Student: The target is an ArsR family DNA-binding transcriptional regulator.

Target sequence: MRDLAHPDVTEIRLEAVLHALADPQRLEIVRCLAVADREVPCSEVDLAVSKSTITHHYRVLREAGVIRQVYRGTAKMNSLRRDDLDALFPGLLDSVIRAACRRRDVGHPA

Starting nanobody, numbered sequentially along its chain: EVQLQASGGGLVQAGGSLRLSCAASGRTLSMVIMAWFRQAPGKEREFVTAIYTYFGETSYTDSVKGRFTISRDNAKNTVYLEMNSLKPEDTAVYYCATLQYYIDDLEELPQADDYWGQGTQVTVSS

Structure prediction before any mutation:
């Protein structure tokens, strides 16, 4: 019921990570999670799209191994798999975060 | 919007210590950099210290290095400034601020004020 599929660290592929990050709304999710540096409920990240679209973006990030989702009660809480990605791809996530935080237009508005 | 409120100031004798707090509320997921500035009477506001929220890297102006420490409590959206070995020259109103974007050199924070709270007075008597 509360199982959320996540790849093992050994299953995370660079191409899947890059594909998951290649979307303005998924980049915004990642930027917000980085700034928070804590577990964040999906409702705290405002994407101005339908709930089904939000769910899809989080699933893409989760199944690529970019984020971890866990249930806390009824809320799905999200965090970056920073340690895993840093171990597999040194410098990649940090570079993406730096780039995402330098732009004023982070791909949220239409 | 992000709302910032600095607190914890007061009167202290030279050599003393204070801890300032900057509580953030509102759209706190936009706070890429958190910083402390100060303004002494008759002077321009000046940079004191800053921290990157994600990377945890810090920078300090030379006059406070070794005496001041910036830290962040992510769970409470609060930034602290631990001030030790205070000198009369540290007397100022202290302000916290945030930037919504990354810059490479924390000591060159833009003069543009993305967000400023009301300051807190620190007075160091000799």
């Amino acid at each position: 019921m509360r199982d959320l599929a996540h790849p093992d660290v050994t299953e995370i592929r660079l191409e899947a990570v890059l594909h998951a990050l290649a979307d303005p709304q998924r980049l915004e999710i990642v930027r917000c999670l980085a700034v928070a540096d804590r577990e964040v409920p999906c409702s705290e990240v405002d994407l101005a799209v339908s709930k089904s679209t939000i769910t899809h973006h989080y699933r893409v990030l989760r199944e690529a191994g970019v984020i971890r989702q866990v249930y806390r009660g009824t809320a799905k809480m999200n965090s970056l798999r920073r340690d895993d990605l840093d171990a597999l791809f040194p410098g990649l996530l940090d570079s993406v975060i730096r780039a995402a935080c330098r732009r004023r237009d982070v791909g949220h508005p239409a | 919007e992000v709302q910032l409120q600095a607190s914890g100031g007061g009167l202290v004798q030279a050599g003393g210590s204070l801890r300032l707090s900057c509580a953030a509320s509102g759209r706190t997921l936009s706070m890429v950099i958190m910083a402390w500035f100060r303004q002494a009477p008759g002077k321009e506001r000046e940079f004191v210290t800053a921290i990157y929220t994600y990377f945890g890297e810090t920078s300090y102006t030379d006059s406070v290095k070794g005496r001041f420490t910036i830290s962040r409590d992510n769970a409470k959206n609060t930034v602290y400034l631990e001030m030790n070995s205070l000198k009369p020259e540290d007397t100022a109103v202290y302000y916290c601020a945030t930037l919504q974007y990354y810059i490479d050199d924390l000591e060159e924070l833009p003069q543009a004020d993305d967000y400023w709270g009301q300051g807190t007075q620190v007075t160091v008597s000799s």

Tutor: All the structures and binding outcomes here are predictions, with no measurements behind them.

Student: The first variant makes the binder edits Y54R and Y102F. What do those tyrosines touch, and what happens?

Tutor: Y54, in CDR2, rests against target A34, R82 and I97 and hydrogen-bonds to R82 and D94. Y102, in CDR3, lies against target R98, C101 and R102, hydrogen-bonding to R98 and the C101 backbone. With the edits, predicted affinity is lower, so the start remains the working design. No reliable pose emerges, though an arginine might be repelled by target R82.

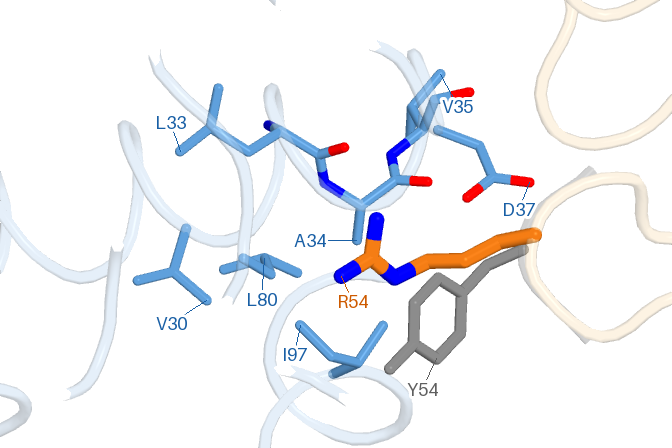
Y54R overlaid on the earlier pose near target A34, L80 and I97, with the old side chain gray, the new one orange and target residues blue. These views use one predicted model apiece and draw its polar contacts as dashes; a bond that most other predictions lack is treated as absent in the text.

Student: What about L29V with Y101K? In CDR1, L29 contacts target C32, A36 and E44, and its backbone bonds to R31. Y101 grazes target C101 and R102.

Tutor: This variant underperforms in silico. Valine keeps only target C32, and the lysine makes little contact. Binder T28 gains a hydrogen bond to target R38, but valine may be too short to replace leucine's packing.

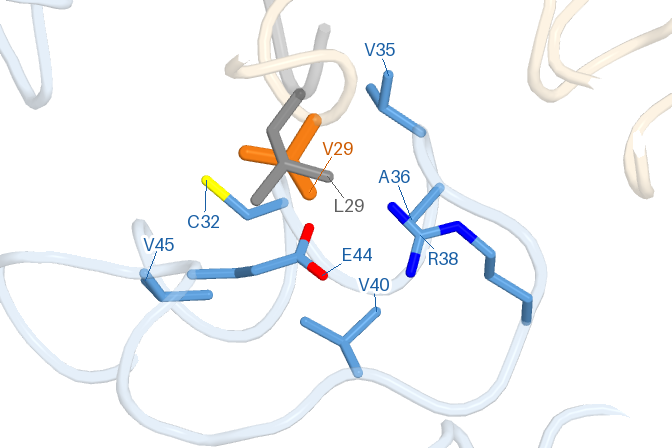
L29V beside target C32, A36 and E44.

Student: And if those three tyrosines change together, as Y54D, Y101F and Y102I?

Tutor: The modelled interaction gets much weaker, with no dependable pose. Aspartate probably suits the nonpolar target A34 and I97 poorly, but the edits cannot be judged separately.

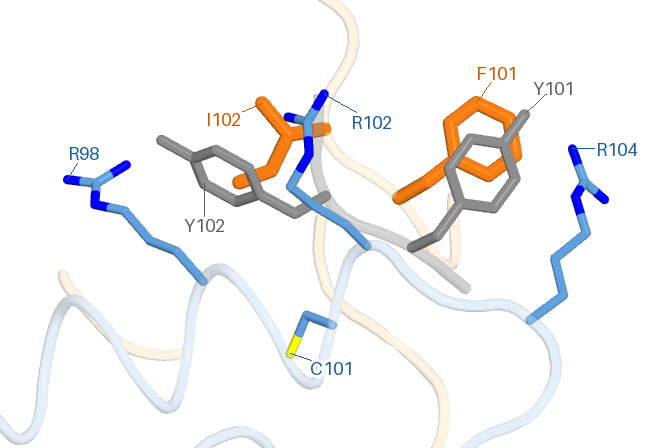
Y102I and Y101F overlaid on the earlier pose near target R98, C101, R102 and R104.

Student: Next come S30Q, M31W and Y102Q. Binder S30 brushes target R31 and V35, M31 brushes V35, and Y102 sits against target R98, C101 and R102.

Tutor: Predicted affinity is far lower, and the binder's placement is uncertain. Larger side chains may crowd CDR1 against the target helix, and losing the CDR3 ring could add to the cost.

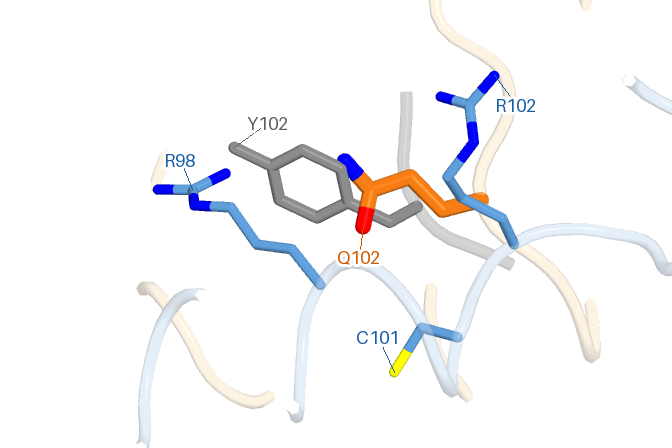
Y102Q with target R98, C101 and R102.

Student: How do L29Y, Y54H and Y102R fare? The original residues cover the target patches around C32, I97 and R98, respectively.

Tutor: The variant is predicted to bind much worse. There is no trustworthy pose to read, but the new arginine could meet repulsion from target R98 and R102, and tyrosine may be too bulky for the leucine's site.

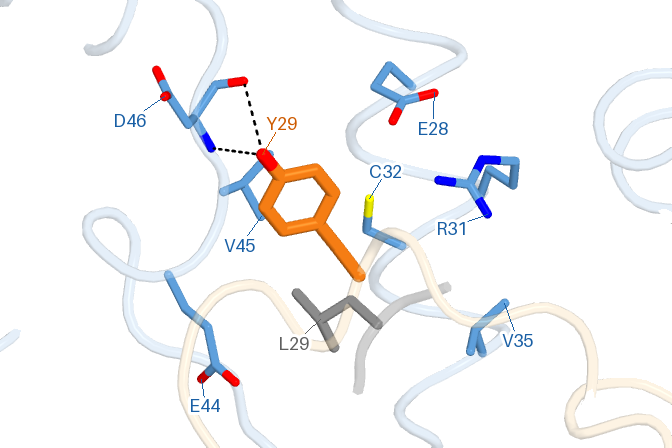
L29Y near target R31, C32, E44 and V45.

Student: Now R27D with Y102F. Binder R27 only skims target D46, while Y102 has its hydrogen bond to target R98.

Tutor: Predicted affinity is higher, and this becomes the working design. F102 gives up that bond but keeps the packing and the backbone bond to target C101, so the hydroxyl seems dispensable. D27 makes no lasting contact, though less positive charge may suit this arginine-rich site. Neither edit earns sole credit, but the result points to Y54R as the likelier problem in the first variant.

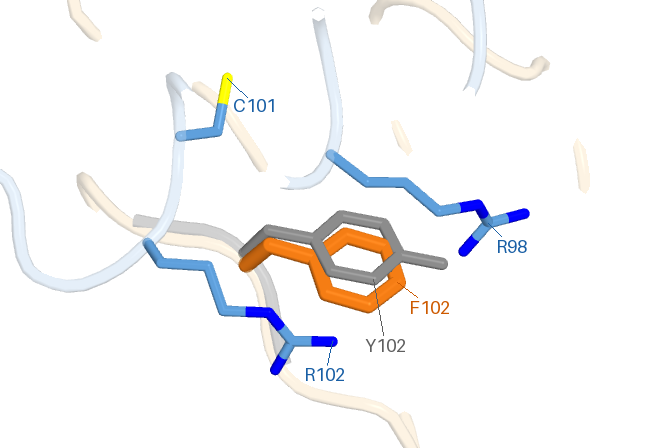
Y102F alongside target R98, C101 and R102.

Student: What follows from T28S and D104E? Binder T28 lightly touches target V35, R38 and E44, and binder D104 forms a salt bridge with target R102.

Tutor: The pair underperforms badly in silico. S28 keeps the same light contacts, while E104 bridges to target R98 instead. The longer acid may favor a less useful pairing, though that hardly explains so large a drop.

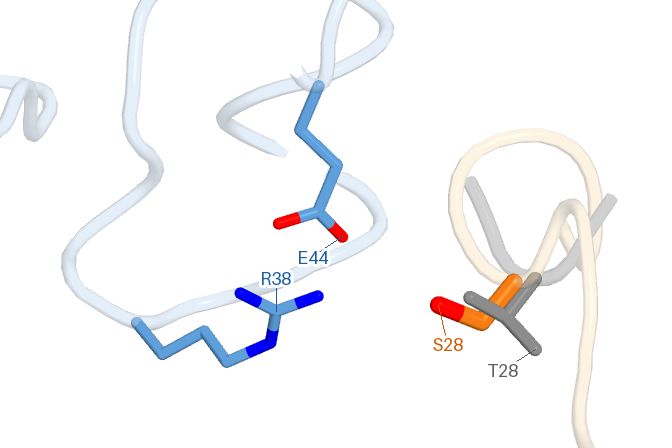
T28S near target R38 and E44.

Student: Consider S30R, Y54K and Y101A. In the working design, S30 grazes target R31 and V35, Y54 contacts target A34, R82, D94 and I97, and Y101 leans on target R103.

Tutor: The modelled interaction gets far weaker, and no clear pose is found. Removing two rings probably costs packing, and adding two positive charges near target arginines may compound it.

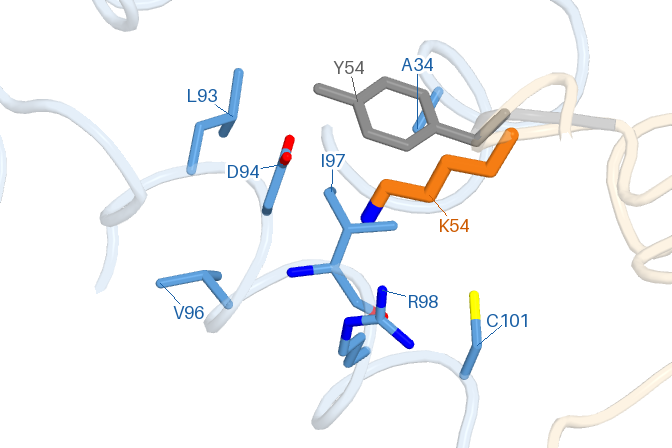
Y54K overlaid on the earlier pose near target A34, L93, D94 and I97.

Student: How about L29F and Y101F? L29 now sits against target C32, A36, E44 and V45, and Y101 against target R103.

Tutor: This one is predicted to bind worse. F29 keeps the leucine's contacts and adds target V40, while F101 still meets target R103. The contacts don't explain the loss, which shows that touching more residues need not mean a better fit.

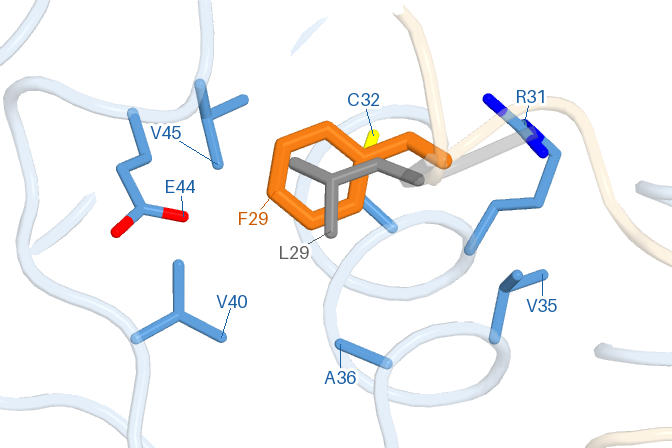
L29F among target C32, A36, V40, E44 and V45.

Student: Then F55Y with Y101W? Binder F55, in CDR2, lies on target D94 and R98, and Y101 on target R103.

Tutor: Predicted affinity is much lower. Y55 trades target R98 for R82, and neighboring binder Y54 loses its packing and hydrogen bond with target D94. W101 spreads over target C101, R102 and R103, and binder E57 gains a salt bridge to target R98. The added hydroxyl may unsettle CDR2 enough to outweigh those gains.

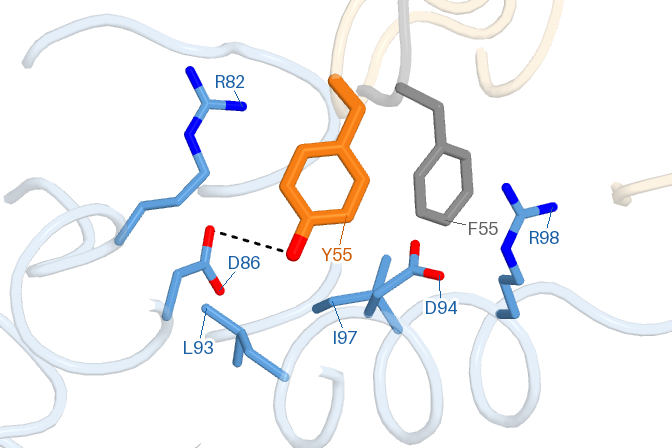
F55Y with target R82, D94, I97 and R98.

Student: What of T28N, Y54E and F102L? T28 is loosely beside target R38, Y54 bonds to target R82 and D94, and F102 covers target R98, C101 and R102.

Tutor: The variant underperforms by a wide margin in silico and has no credible pose. Glutamate near target D94 could be repelled, and both rings are gone. Variants with either charge at binder position 54 have now lost ground.

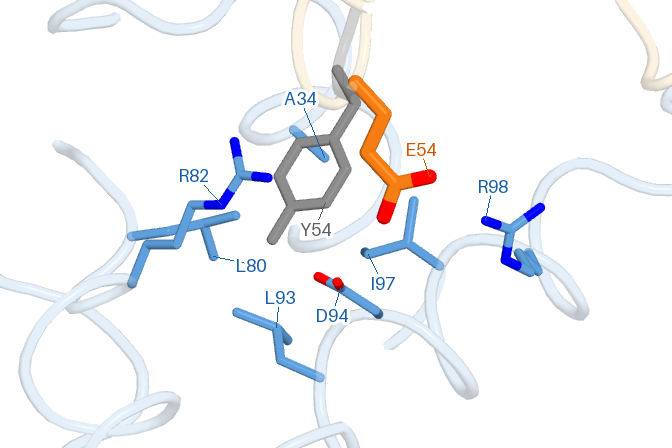
Y54E overlaid on the earlier pose near target R82, D94 and I97.

Student: Next are Y54W and D114L. Y54 lies among target A34, R82, D94 and I97, while D114, in CDR3, has no stable target contact.

Tutor: The modelled interaction gets stronger, and both edits join the working design. W54 keeps hydrogen bonds to target R82 and D94 and extends its packing to L80 and L93. The larger ring plausibly fills this mostly nonpolar pocket better. L114 stays off the target, but adjacent binder D113 gains a salt bridge to target R103, so either edit may contribute.

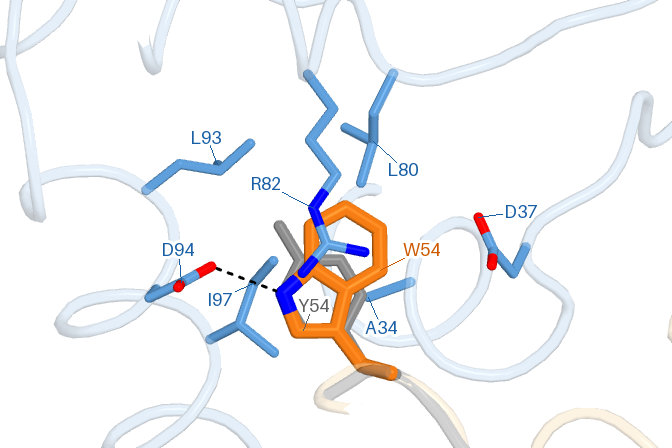
Y54W among target A34, L80, R82, L93, D94 and I97.

Student: And S30G with F102Q? S30 just reaches target R31 and V35, and F102 rests on target R98, C101 and R102.

Tutor: Predicted affinity is lower, although both new residues keep those contacts. Binder E57 gains a salt bridge to target R98 and binder R72 a bond to the target A36 backbone, but binder L29 loses its backbone bond to target R31. Glycine may loosen CDR1, and glutamine may pack less well than a ring.

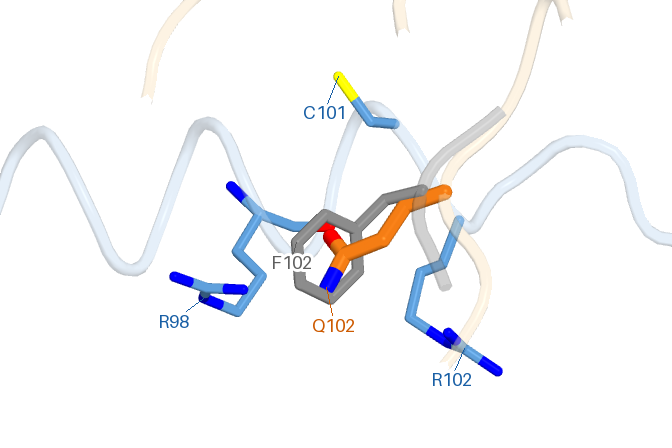
F102Q beside target R98, C101 and R102.

Student: What happens with T53N and Y101W? T53, in CDR2, skims target V35 and D37, and Y101 contacts target R103.

Tutor: Predicted binding is about the same, so the working design stays. N53 remains in light contact. W101 adds target R102, while binder F102 and D104 lose their hold on that arginine, so the gain and losses may cancel.

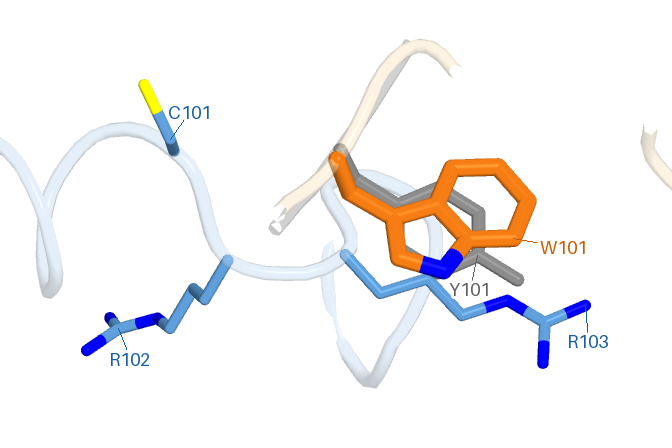
Y101W near target C101, R102 and R103.

Student: Now T53S, E107R and Q111P. T53 has those same light contacts, and neither CDR3 residue, E107 or Q111, steadily touches the target.

Tutor: This variant outperforms the working design in silico and replaces it. S53 settles against target V35, perhaps because losing a methyl group lets it approach more closely. R107 and P111 make no persistent contact, but they could affect the loop's shape, so the credit stays with the set.

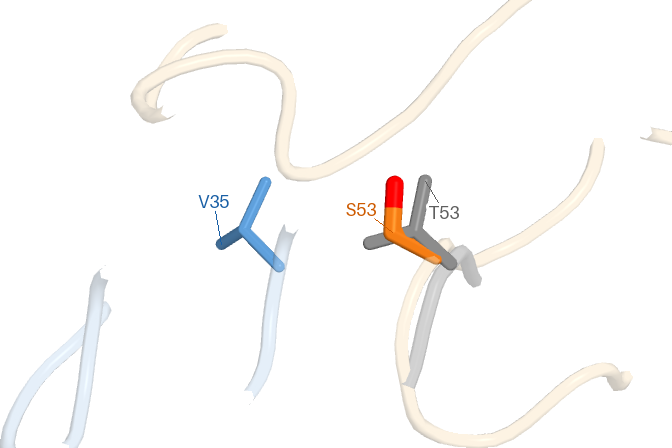
T53S next to target V35.

Student: From there, what do S53Q and Y101W do? S53 rests on target V35, and Y101 on target R103.

Tutor: The modelled interaction is essentially unchanged, and neither edit is kept. Q53 only brushes target V35 and D37, while W101 retains target R103. There seems to be room for a larger neutral residue at binder position 53.

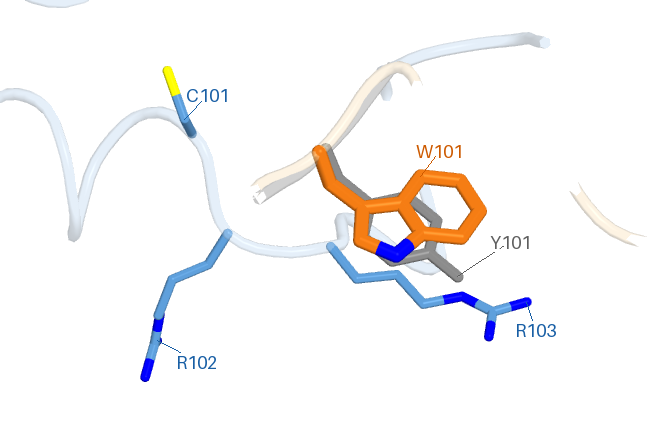
Y101W with target C101, R102 and R103.

Student: And S53D with Y101L, replacing the same two residues?

Tutor: That variant is predicted to bind far worse. D53 puts a negative charge near target D37, and binder framework residue N74 loses its bond to the D37 backbone, making repulsion a likely cause. L101 also shifts to target R102 and R104. New contacts from binder F55 to target I97 and binder E57 to target R98 evidently don't compensate.

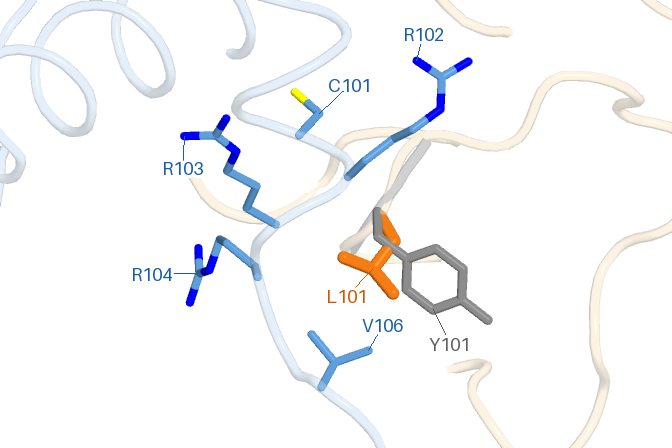
Y101L near target R102, R103 and R104.

Student: What about T28K and W54Q? T28 grazes target V35, R38 and E44. W54 nestles among target A34, D37, L80, R82, L93 and I97 and bonds to D94.

Tutor: Predicted affinity is much lower. Q54 keeps target A34, I97 and its backbone bond to R82, but loses the other packing and the D94 bond. K28 merely brushes target V35, and binder F55 picks up target I97. An underfilled pocket is the likeliest reason, though the lysine may contribute.

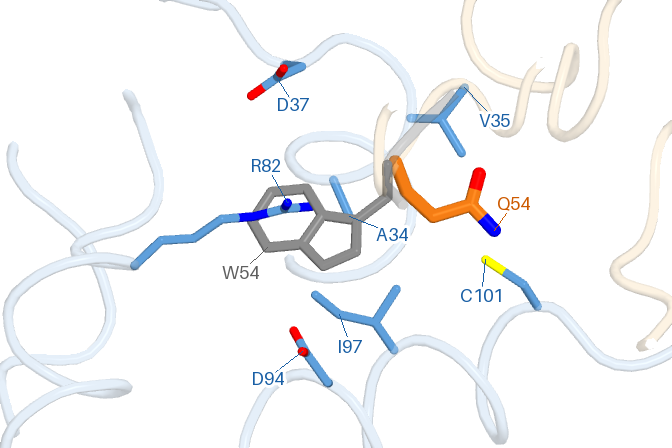
W54Q among target A34, R82, D94 and I97.

Student: Which design comes out best overall?

Tutor: The working design carrying R27D, T53S, Y54W, Y102F, E107R, Q111P and D114L. It is predicted to bind far better than the start, and its interface is modelled with confidence.

Its sequence: EVQLQASGGGLVQAGGSLRLSCAASGDTLSMVIMAWFRQAPGKEREFVTAIYSWFGETSYTDSVKGRFTISRDNAKNTVYLEMNSLKPEDTAVYYCATLQYFIDDLRELPPADLYWGQGTQVTVSS

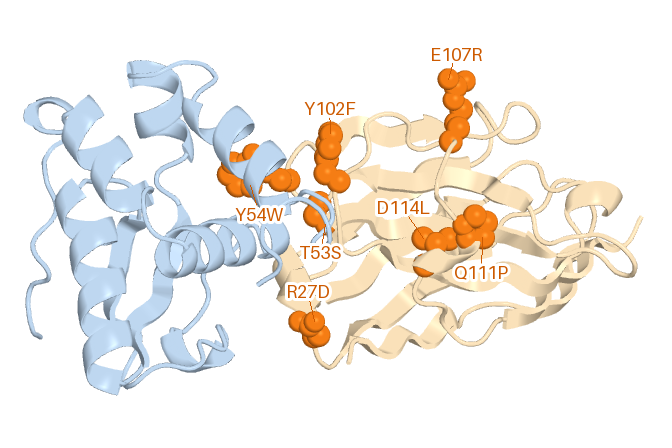
The whole final complex, with the target pale blue, the binder pale orange and the side chains that differ from the start as orange spheres.

Student: So what does this target want from a binder?

Tutor: The predictions favor a large aromatic at binder position 54, with tryptophan reaching target L80 and L93 while bonding to R82 and D94. Beside it, they favor phenylalanine at 55 and a neutral residue, such as serine, at 53. Leucine at binder 29 suits the patch around target C32, and phenylalanine at binder 102 suits target R98 and C101. Binder Y101 and D113 hold target R103, while framework R72 and N74 bond to the target backbone at V35 and D37.

They disfavor charged or smaller polar residues at binder 54, an acid facing target D37, and replacements for L29. Even conservative edits such as F55Y and D104E appear in variants with much weaker predicted binding. Since every variant combines edits, these preferences are inferences, best supported where several variants agree, as they do on keeping a large ring at position 54.